Scientist: The target is large ribosomal subunit protein uL29 from Nitrosococcus oceani: MMKVQELRTKTEDELRKELLELSRERFKLRMQMGTGQLVRNSELKRVRRSIARVKTVLTEKQQQAQ

The starting antibody Fv is: VH: QVQLVQSGAEVKKPGSSVKVSCKASGGSLRNYPISWVRQAPGQGLEWMGWILSEILKANYAQKFQGRVIITADESSNTAYMELNSLKSEDTAVYYCAKYRQNTDPETDRISFSGLDIWGQGTMVTVSS VL: DIVLTQTPLSLPVSLGDQASISCRSSQSLLNSNGDTYLHWYLQKPGQSPKLLIYKASNRASGVPDRFSGSGSGTDFTLKISRVEAEDLGVYFCSQNPPNKPSTFGAGTKLELK

Backbone model:
Amino acid sequence: MMKVQELRTKTEDELRKELLELSRERFKLRMQMGTGQLVRNSELKRVRRSIARVKTVLTEKQQQAQ
Amino acid sequence: QVQLVQSGAEVKKPGSSVKVSCKASGGSLRNYPISWVRQAPGQGLEWMGWILSEILKANYAQKFQGRVIITADESSNTAYMELNSLKSEDTAVYYCAKYRQNTDPETDRISFSGLDIWGQGTMVTVSS
Amino acid sequence: DIVLTQTPLSLPVSLGDQASISCRSSQSLLNSNGDTYLHWYLQKPGQSPKLLIYKASNRASGVPDRFSGSGSGTDFTLKISRVEAEDLGVYFCSQNPPNKPSTFGAGTKLELK
Repeated sequence: MMKVQELRTKTEDELRKELLELSRERFKLRMQMGTGQLVRNSELKRVRRSIARVKTVLTEKQQQAQ
Repeated sequence: QVQLVQSGAEVKKPGSSVKVSCKASGGSLRNYPISWVRQAPGQGLEWMGWILSEILKANYAQKFQGRVIITADESSNTAYMELNSLKSEDTAVYYCAKYRQNTDPETDRISFSGLDIWGQGTMVTVSS
Repeated sequence: DIVLTQTPLSLPVSLGDQASISCRSSQSLLNSNGDTYLHWYLQKPGQSPKLLIYKASNRASGVPDRFSGSGSGTDFTLKISRVEAEDLGVYFCSQNPPNKPSTFGAGTKLELK
């Protein structure tokens, strides 16, 4: 799990790439759950929290670049 | 809109194998399971198995376990069904079909309910 | 495996008739999430099957409202309020939960008298 401080050191392009990767991971976990595969609740929670953190930092950078 | 286009009809001898392709357009096949269903002449529908390439999962009907291999090639957006050790009873039209996908907002799960888009079918004839 | 039994196997009708097709399951199709994984398909001559009803009672996109599905547990019904010529063909019920093998009923042929 990447902390907000580490995310703030990344460029907007790096954050957008991270967001795409996390979104794909969330999609995979959701599909596994929906097809009856065993998925730890902690994994889905971790990925959802990471997505939220990346989105927050990305919004901060867009506001600061004005 | 998703479309599924299958390979052409095949005539095969007993004991051989057939591999039917199913090319998806209008979306990535990674996003939904693809089922294979067959129909012998004048008969009903028989589910063979499905693949969900995003999670590297394939499931097969018990009747076909050991004879069927379902795969997907994400670079060509194509699913395949290979049936080995063919018998005259395997003469049928083979369909690919995608599952209808729904999101459950309470559980954050994707669910699959029914086969909403079907390929045109591939006739496979097994004869001496 | 879950067995789906359709009745009747053949249903002769006149255009404009009401039609009713039954599907019975050897086990309850109610999932723990509250959904019922019972679906209805129509296959017209020379065509691929088309989804009509999903999860017992929901009409698929483009399906006229003269088609309705009902039932729960093990007993399910598809009704056509006024049969039209384009409704002729074979109707299949199916259960296909995401974590279990799918099965189809044997089909009901809707045909003109």

Colleague: Every structure and outcome here is a computed prediction, with nothing measured in a lab.

Scientist: Numbering each chain sequentially, the first step changes heavy E to I at position 54, R to H at 109 and F to I at 112. What happens?

Colleague: Computed binding goes up, and this becomes the baseline. Heavy E54 had a salt bridge to target R24 and lay against F27 and M31. Isoleucine gives up the bridge, keeps that packing and adds target K28, so a hydrophobic side chain may suit this patch. Heavy 109 still meets target M33, while heavy 112 keeps target T35 but loses M31. No single substitution can take the credit.

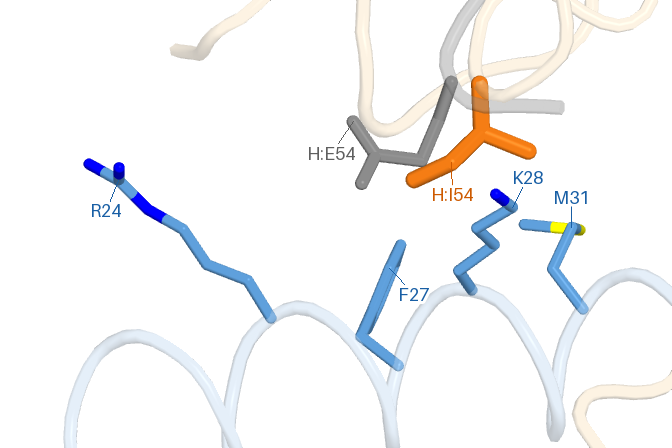
Heavy E to I at position 54, with the old side chain gray, the new one orange and target R24, F27, K28 and M31 blue. The close-ups each come from a single predicted structure, whose polar contacts are dashed; the text follows the consensus of the predictions, so the two can differ.

Scientist: What about heavy L to A at position 52, I to E at 55 and I to M at 112?

Colleague: That is predicted to be very harmful. Heavy L52 rested on target M31 and Q37, heavy I55 on target K28, Q32 and Q37, and heavy I112 on target T35. The variant cannot be placed reliably, but shrinking one hydrophobic side chain and charging another plausibly undoes this packing.

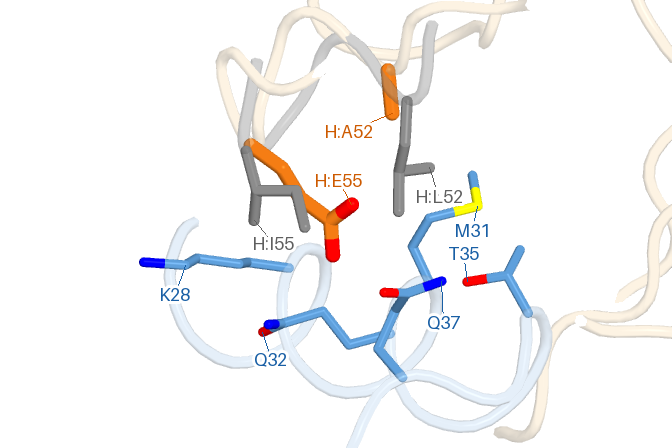
Heavy I to E at position 55 and L to A at 52, overlaid on the baseline pose near target K28, M31, Q32 and Q37.

Scientist: And heavy Q to E at position 101, D to V at 108 and I to K at 110, with light P to D at 98?

Colleague: Computed binding drops sharply, leaving no trustworthy pose. Heavy D108 formed salt bridges with target R26, R30 and R48, which valine cannot do. Heavy I110 lay against target F27, R30 and M31, where lysine would bring positive charge beside an arginine. Heavy Q101 only grazed target M31, and light P98 rested on target T35.

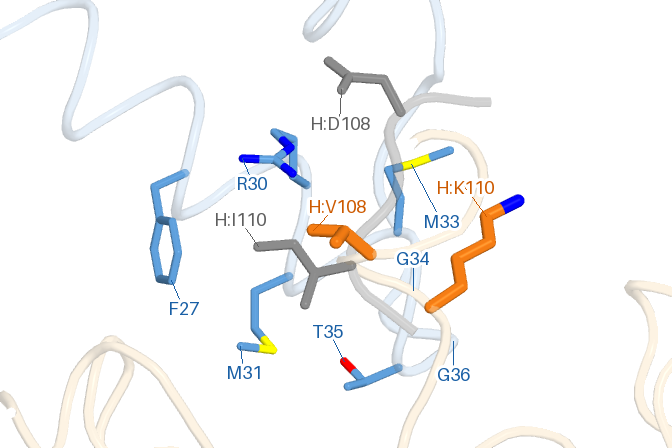
Heavy D to V at position 108 and I to K at 110, overlaid on the baseline pose near target F27, R30 and M31.

Scientist: How about heavy P to G at position 33, L to T at 52 and D to Y at 108?

Colleague: It is a far poorer predicted binder, with no dependable placement. Tyrosine lacks the charge that paired heavy D108 with the target's arginines. Heavy P33 and L52 both touched target M31, and their smaller replacements may cover it less well.

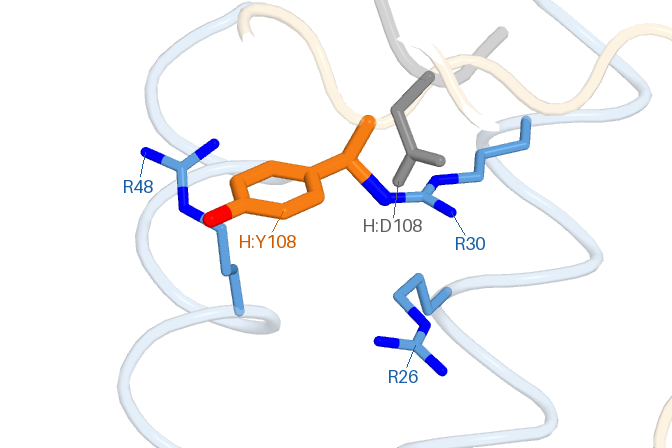
Heavy D to Y at position 108, with target R26, R30 and R48.

Scientist: What follows from heavy T to S at position 103 and I to L at 110, plus light P to A at 98?

Colleague: They are predicted to weaken binding greatly. Heavy T103 hydrogen-bonded to target R30, heavy I110 joined that residue backbone to backbone, and light P98 met target T35. The new contacts are uncertain. These substitutions are chemically mild, so exact shape may matter here.

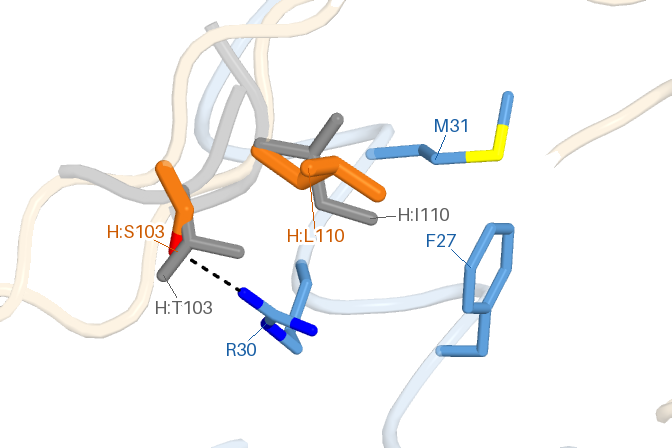
Heavy I to L at position 110 and T to S at 103, with target F27, R30 and M31.

Scientist: And heavy P to L at position 33, L to I at 52, H to M at 109 and S to L at 111?

Colleague: This step is predicted to be helpful and becomes the baseline. Heavy M109 keeps target M33 and adds G34, perhaps because a flexible nonpolar chain fits that helix end. Heavy 52 shifts from target M31 to T35, keeping Q37. Heavy L33 only brushes the target, heavy 111 still has no stable contact, and heavy W50 and I112 lose target T35, so the contacts explain the gain only partly.

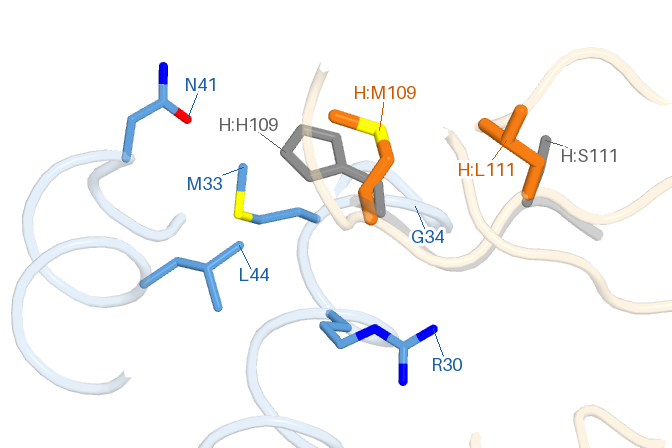
Heavy H to M at position 109 and S to L at 111, with target R30, M33, G34, N41 and L44.

Scientist: What about heavy I to T at position 52 and M to V at 109, with light N to Y at 99?

Colleague: Computed binding goes down steeply. Heavy 52 trades target T35 and Q37 for M31, and the shorter heavy V109 keeps target M33 but misses G34. Light 99 loses its faint touch on target T35 and G36, and heavy K57 its hydrogen bond to target Q37. The hold around the helix end seems to loosen.

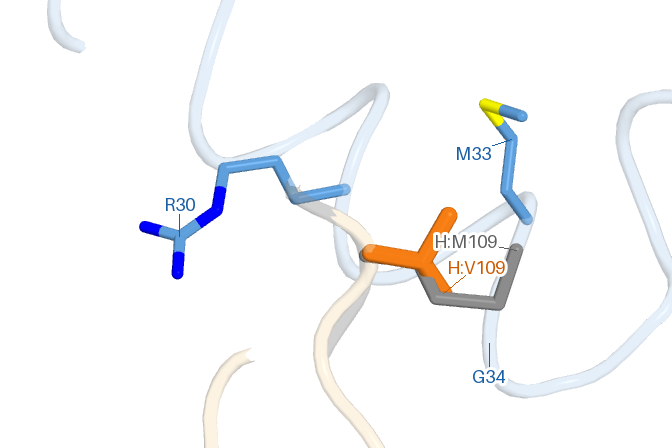
Heavy M to V at position 109, with target R30, M33 and G34.

Scientist: How do heavy N to G at position 31, I to V at 54 and T to M at 103 fare?

Colleague: They are predicted to weaken binding. Heavy V54 keeps isoleucine's partners, but heavy G31 only skims target F27, where asparagine packed. Heavy M103 leans on target R30 without threonine's hydrogen bond, and heavy D108 loses its bridge to target R26 and its backbone hydrogen bond with R30. That thinner polar network may explain the decline.

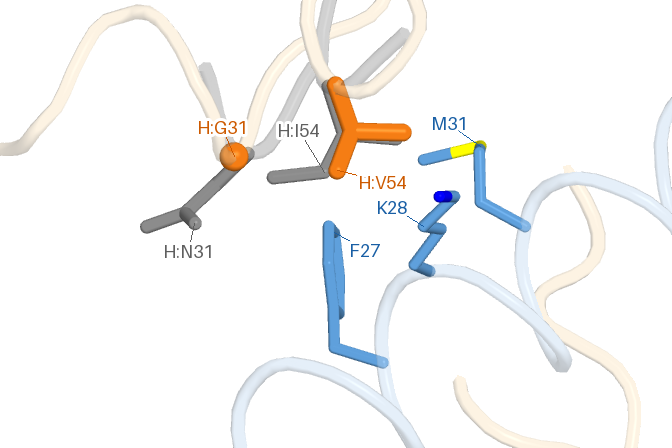
Heavy I to V at position 54 and N to G at 31, with target F27, K28 and M31.

Scientist: And heavy I to L at position 52, I to E at 54, M to R at 109 and L to S at 111?

Colleague: That is a much poorer predicted binder, with no reliable pose. Charges now sit where heavy I54 met target F27, K28 and M31, and where heavy M109 met target M33 and G34. Yet all four substitutions restore starting residues, so their effect probably depends on heavy 33 and 112, which remain changed.

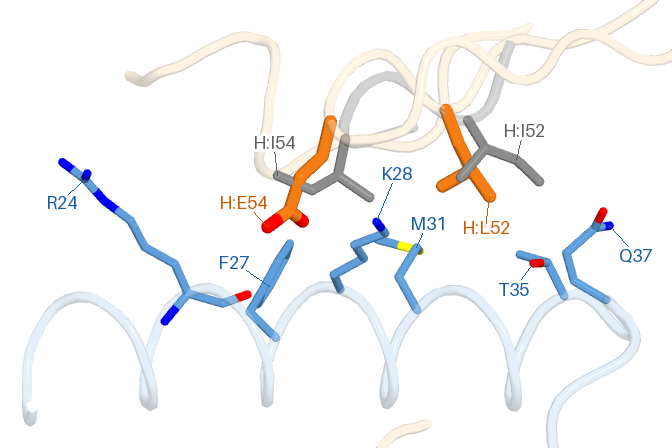
Heavy I to E at position 54 and I to L at 52, overlaid on the baseline pose near target F27, K28, M31, T35 and Q37.

Scientist: What about heavy I to V at positions 52 and 54, T to I at 107 and I to L at 110?

Colleague: The step is predicted to be very harmful, and the new contacts are unresolved. The valines shorten side chains that covered target F27, K28, M31, T35 and Q37, while heavy T107 only grazed target L44. Leucine at heavy 110 again accompanies a large drop, hinting that isoleucine's branching fits better.

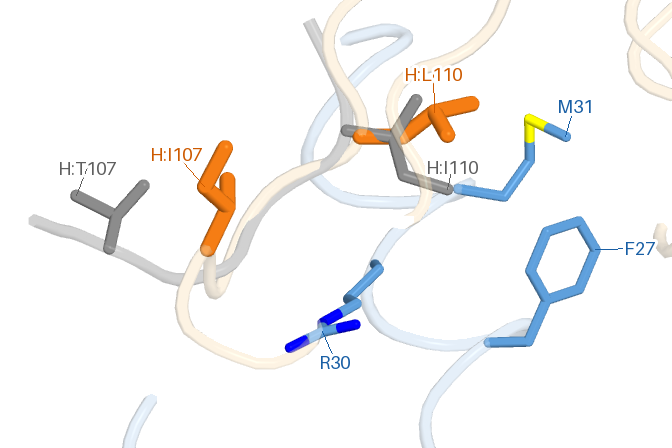
Heavy I to L at position 110 and T to I at 107, with target F27, R30 and M31.

Scientist: How about heavy I to Y at position 112, with light P to I at 97 and K to S at 100?

Colleague: They are predicted to strengthen binding and join the baseline. Heavy I112 had no lasting contact, whereas tyrosine lies against target M31, G34 and T35 and hydrogen-bonds to the M31 backbone. A ring with a hydroxyl can offer both packing and polar bonding. Heavy W50 also regains target T35. Neither light position steadily touches the target before or after, though they could contribute indirectly.

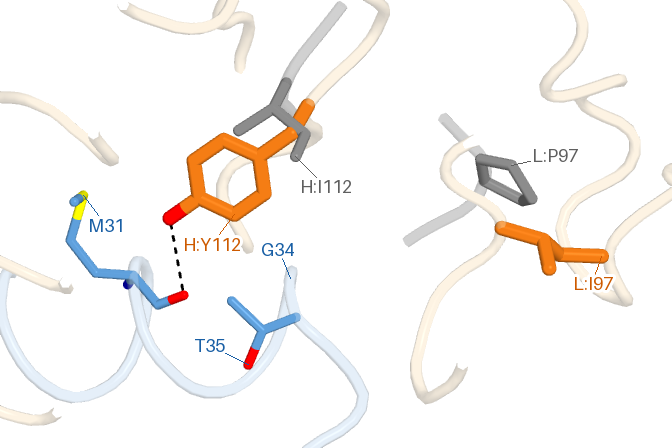
Heavy I to Y at position 112 and light P to I at 97, with target M31, G34 and T35.

Scientist: And heavy L to Q at position 33, I to Y at 54, T to L at 107 and M to R at 109?

Colleague: Computed binding falls a long way. Heavy L33 had settled against target T35, which glutamine hardly reaches. Heavy 54 swaps target R24 for M31, heavy 107 loses its slight touch on target L44, and heavy 109 loses target G34. Heavy D108 also packs less, so several losses may add up.

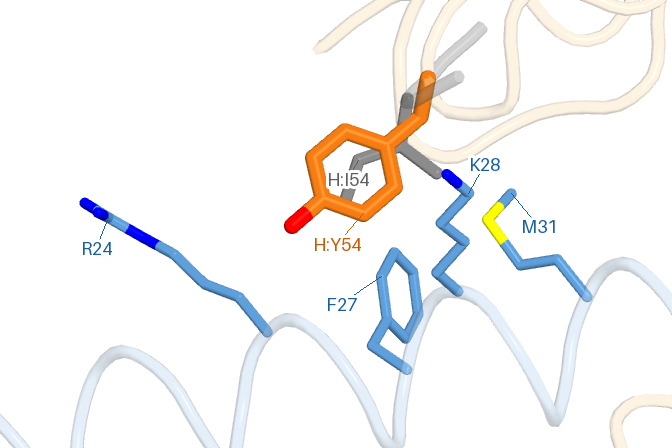
Heavy I to Y at position 54, with target R24, F27, K28 and M31.

Scientist: What comes of heavy L to Y at position 33, T to H at 103 and Y to V at 112, plus light N to D at 99?

Colleague: A far poorer predicted binder, whose placement is uncertain. Valine cannot reproduce heavy Y112's reach or hydroxyl. Rings at heavy 33 and 103 may crowd the old contacts with target T35 and R30. Light N99 had a backbone hydrogen bond with target T35 and rested on G36, where a charge may fit poorly.

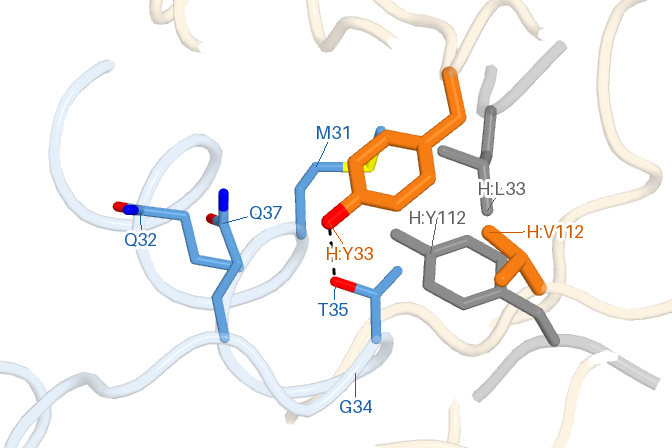
Heavy L to Y at position 33 and Y to V at 112, with target M31, Q32, G34, T35 and Q37.

Scientist: What about heavy R to F at position 30, Y to I at 32 and I to Y at 55?

Colleague: Computed binding goes down. Phenylalanine removes a positive charge near target R24 but makes only glancing contact, and heavy 32 still just brushes target M31. Heavy Y55 keeps target K28 and Q32, adding a hydrogen bond to Q32. Those changes don't explain the drop, though packing lost by heavy L33 and D108 might.

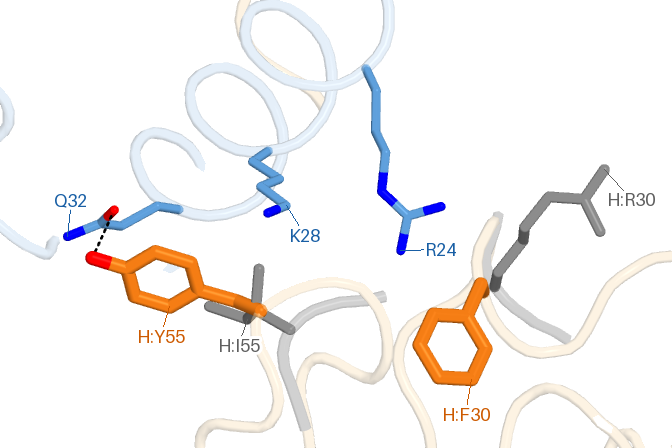
Heavy I to Y at position 55 and R to F at 30, with target R24, K28 and Q32.

Scientist: And heavy I to L at position 54, D to Y at 108 and Y to S at 112, with light P to G at 98?

Colleague: That is predicted to weaken binding severely, and no convincing pose emerges. Likely causes are removing heavy D108's charge from the target's arginines and heavy Y112's ring from target M31, G34 and T35. Heavy I54's packing and light P98's faint contacts could also be disturbed.

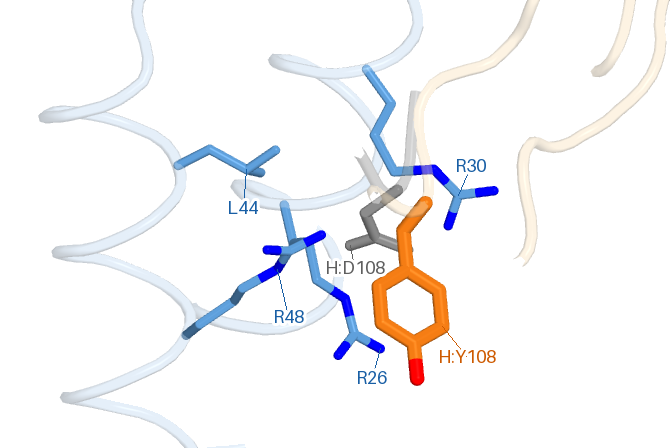
Heavy D to Y at position 108, with target R26, R30, L44 and R48.

Scientist: Which design is best overall?

Colleague: The one carrying steps one, six and eleven, a far better predicted binder than the start, with a moderately confident interface: VH: QVQLVQSGAEVKKPGSSVKVSCKASGGSLRNYLISWVRQAPGQGLEWMGWIISIILKANYAQKFQGRVIITADESSNTAYMELNSLKSEDTAVYYCAKYRQNTDPETDMILYSGLDIWGQGTMVTVSS VL: DIVLTQTPLSLPVSLGDQASISCRSSQSLLNSNGDTYLHWYLQKPGQSPKLLIYKASNRASGVPDRFSGSGSGTDFTLKISRVEAEDLGVYFCSQNIPNSPSTFGAGTKLELK

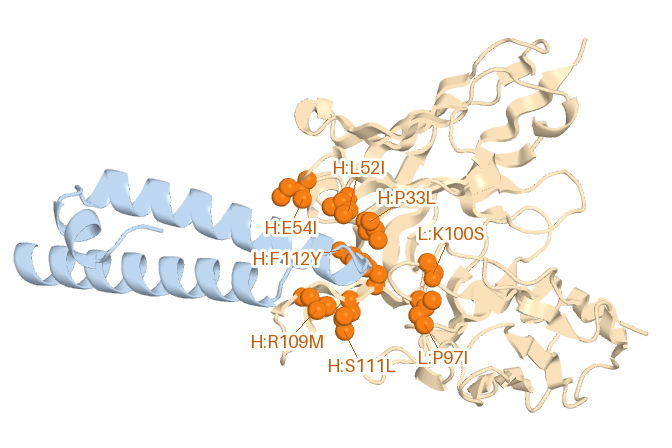
The whole final complex, with the target pale blue, the binder pale orange and side chains that differ from the start as orange spheres.

Scientist: What does this target want from a binder?

Colleague: The predictions favor aspartate at heavy 108 among target R26, R30 and R48, with heavy T103 hydrogen-bonding to target R30. They favor isoleucines at heavy 52, 54, 55 and 110 along the target helix around F27 and M31. Near target M33 through G36, they favor flexible heavy M109, a hydrogen-bonding ring in heavy Y112, nonpolar heavy L33 and W50, and light N99's backbone bond.

They disfavor losing the acid at heavy 108, shrinking heavy 52 or 112, and putting charges at the hydrophobic positions. Even leucine at heavy 110 deserves caution. Because the substitutions came in groups, each single-position preference remains an inference.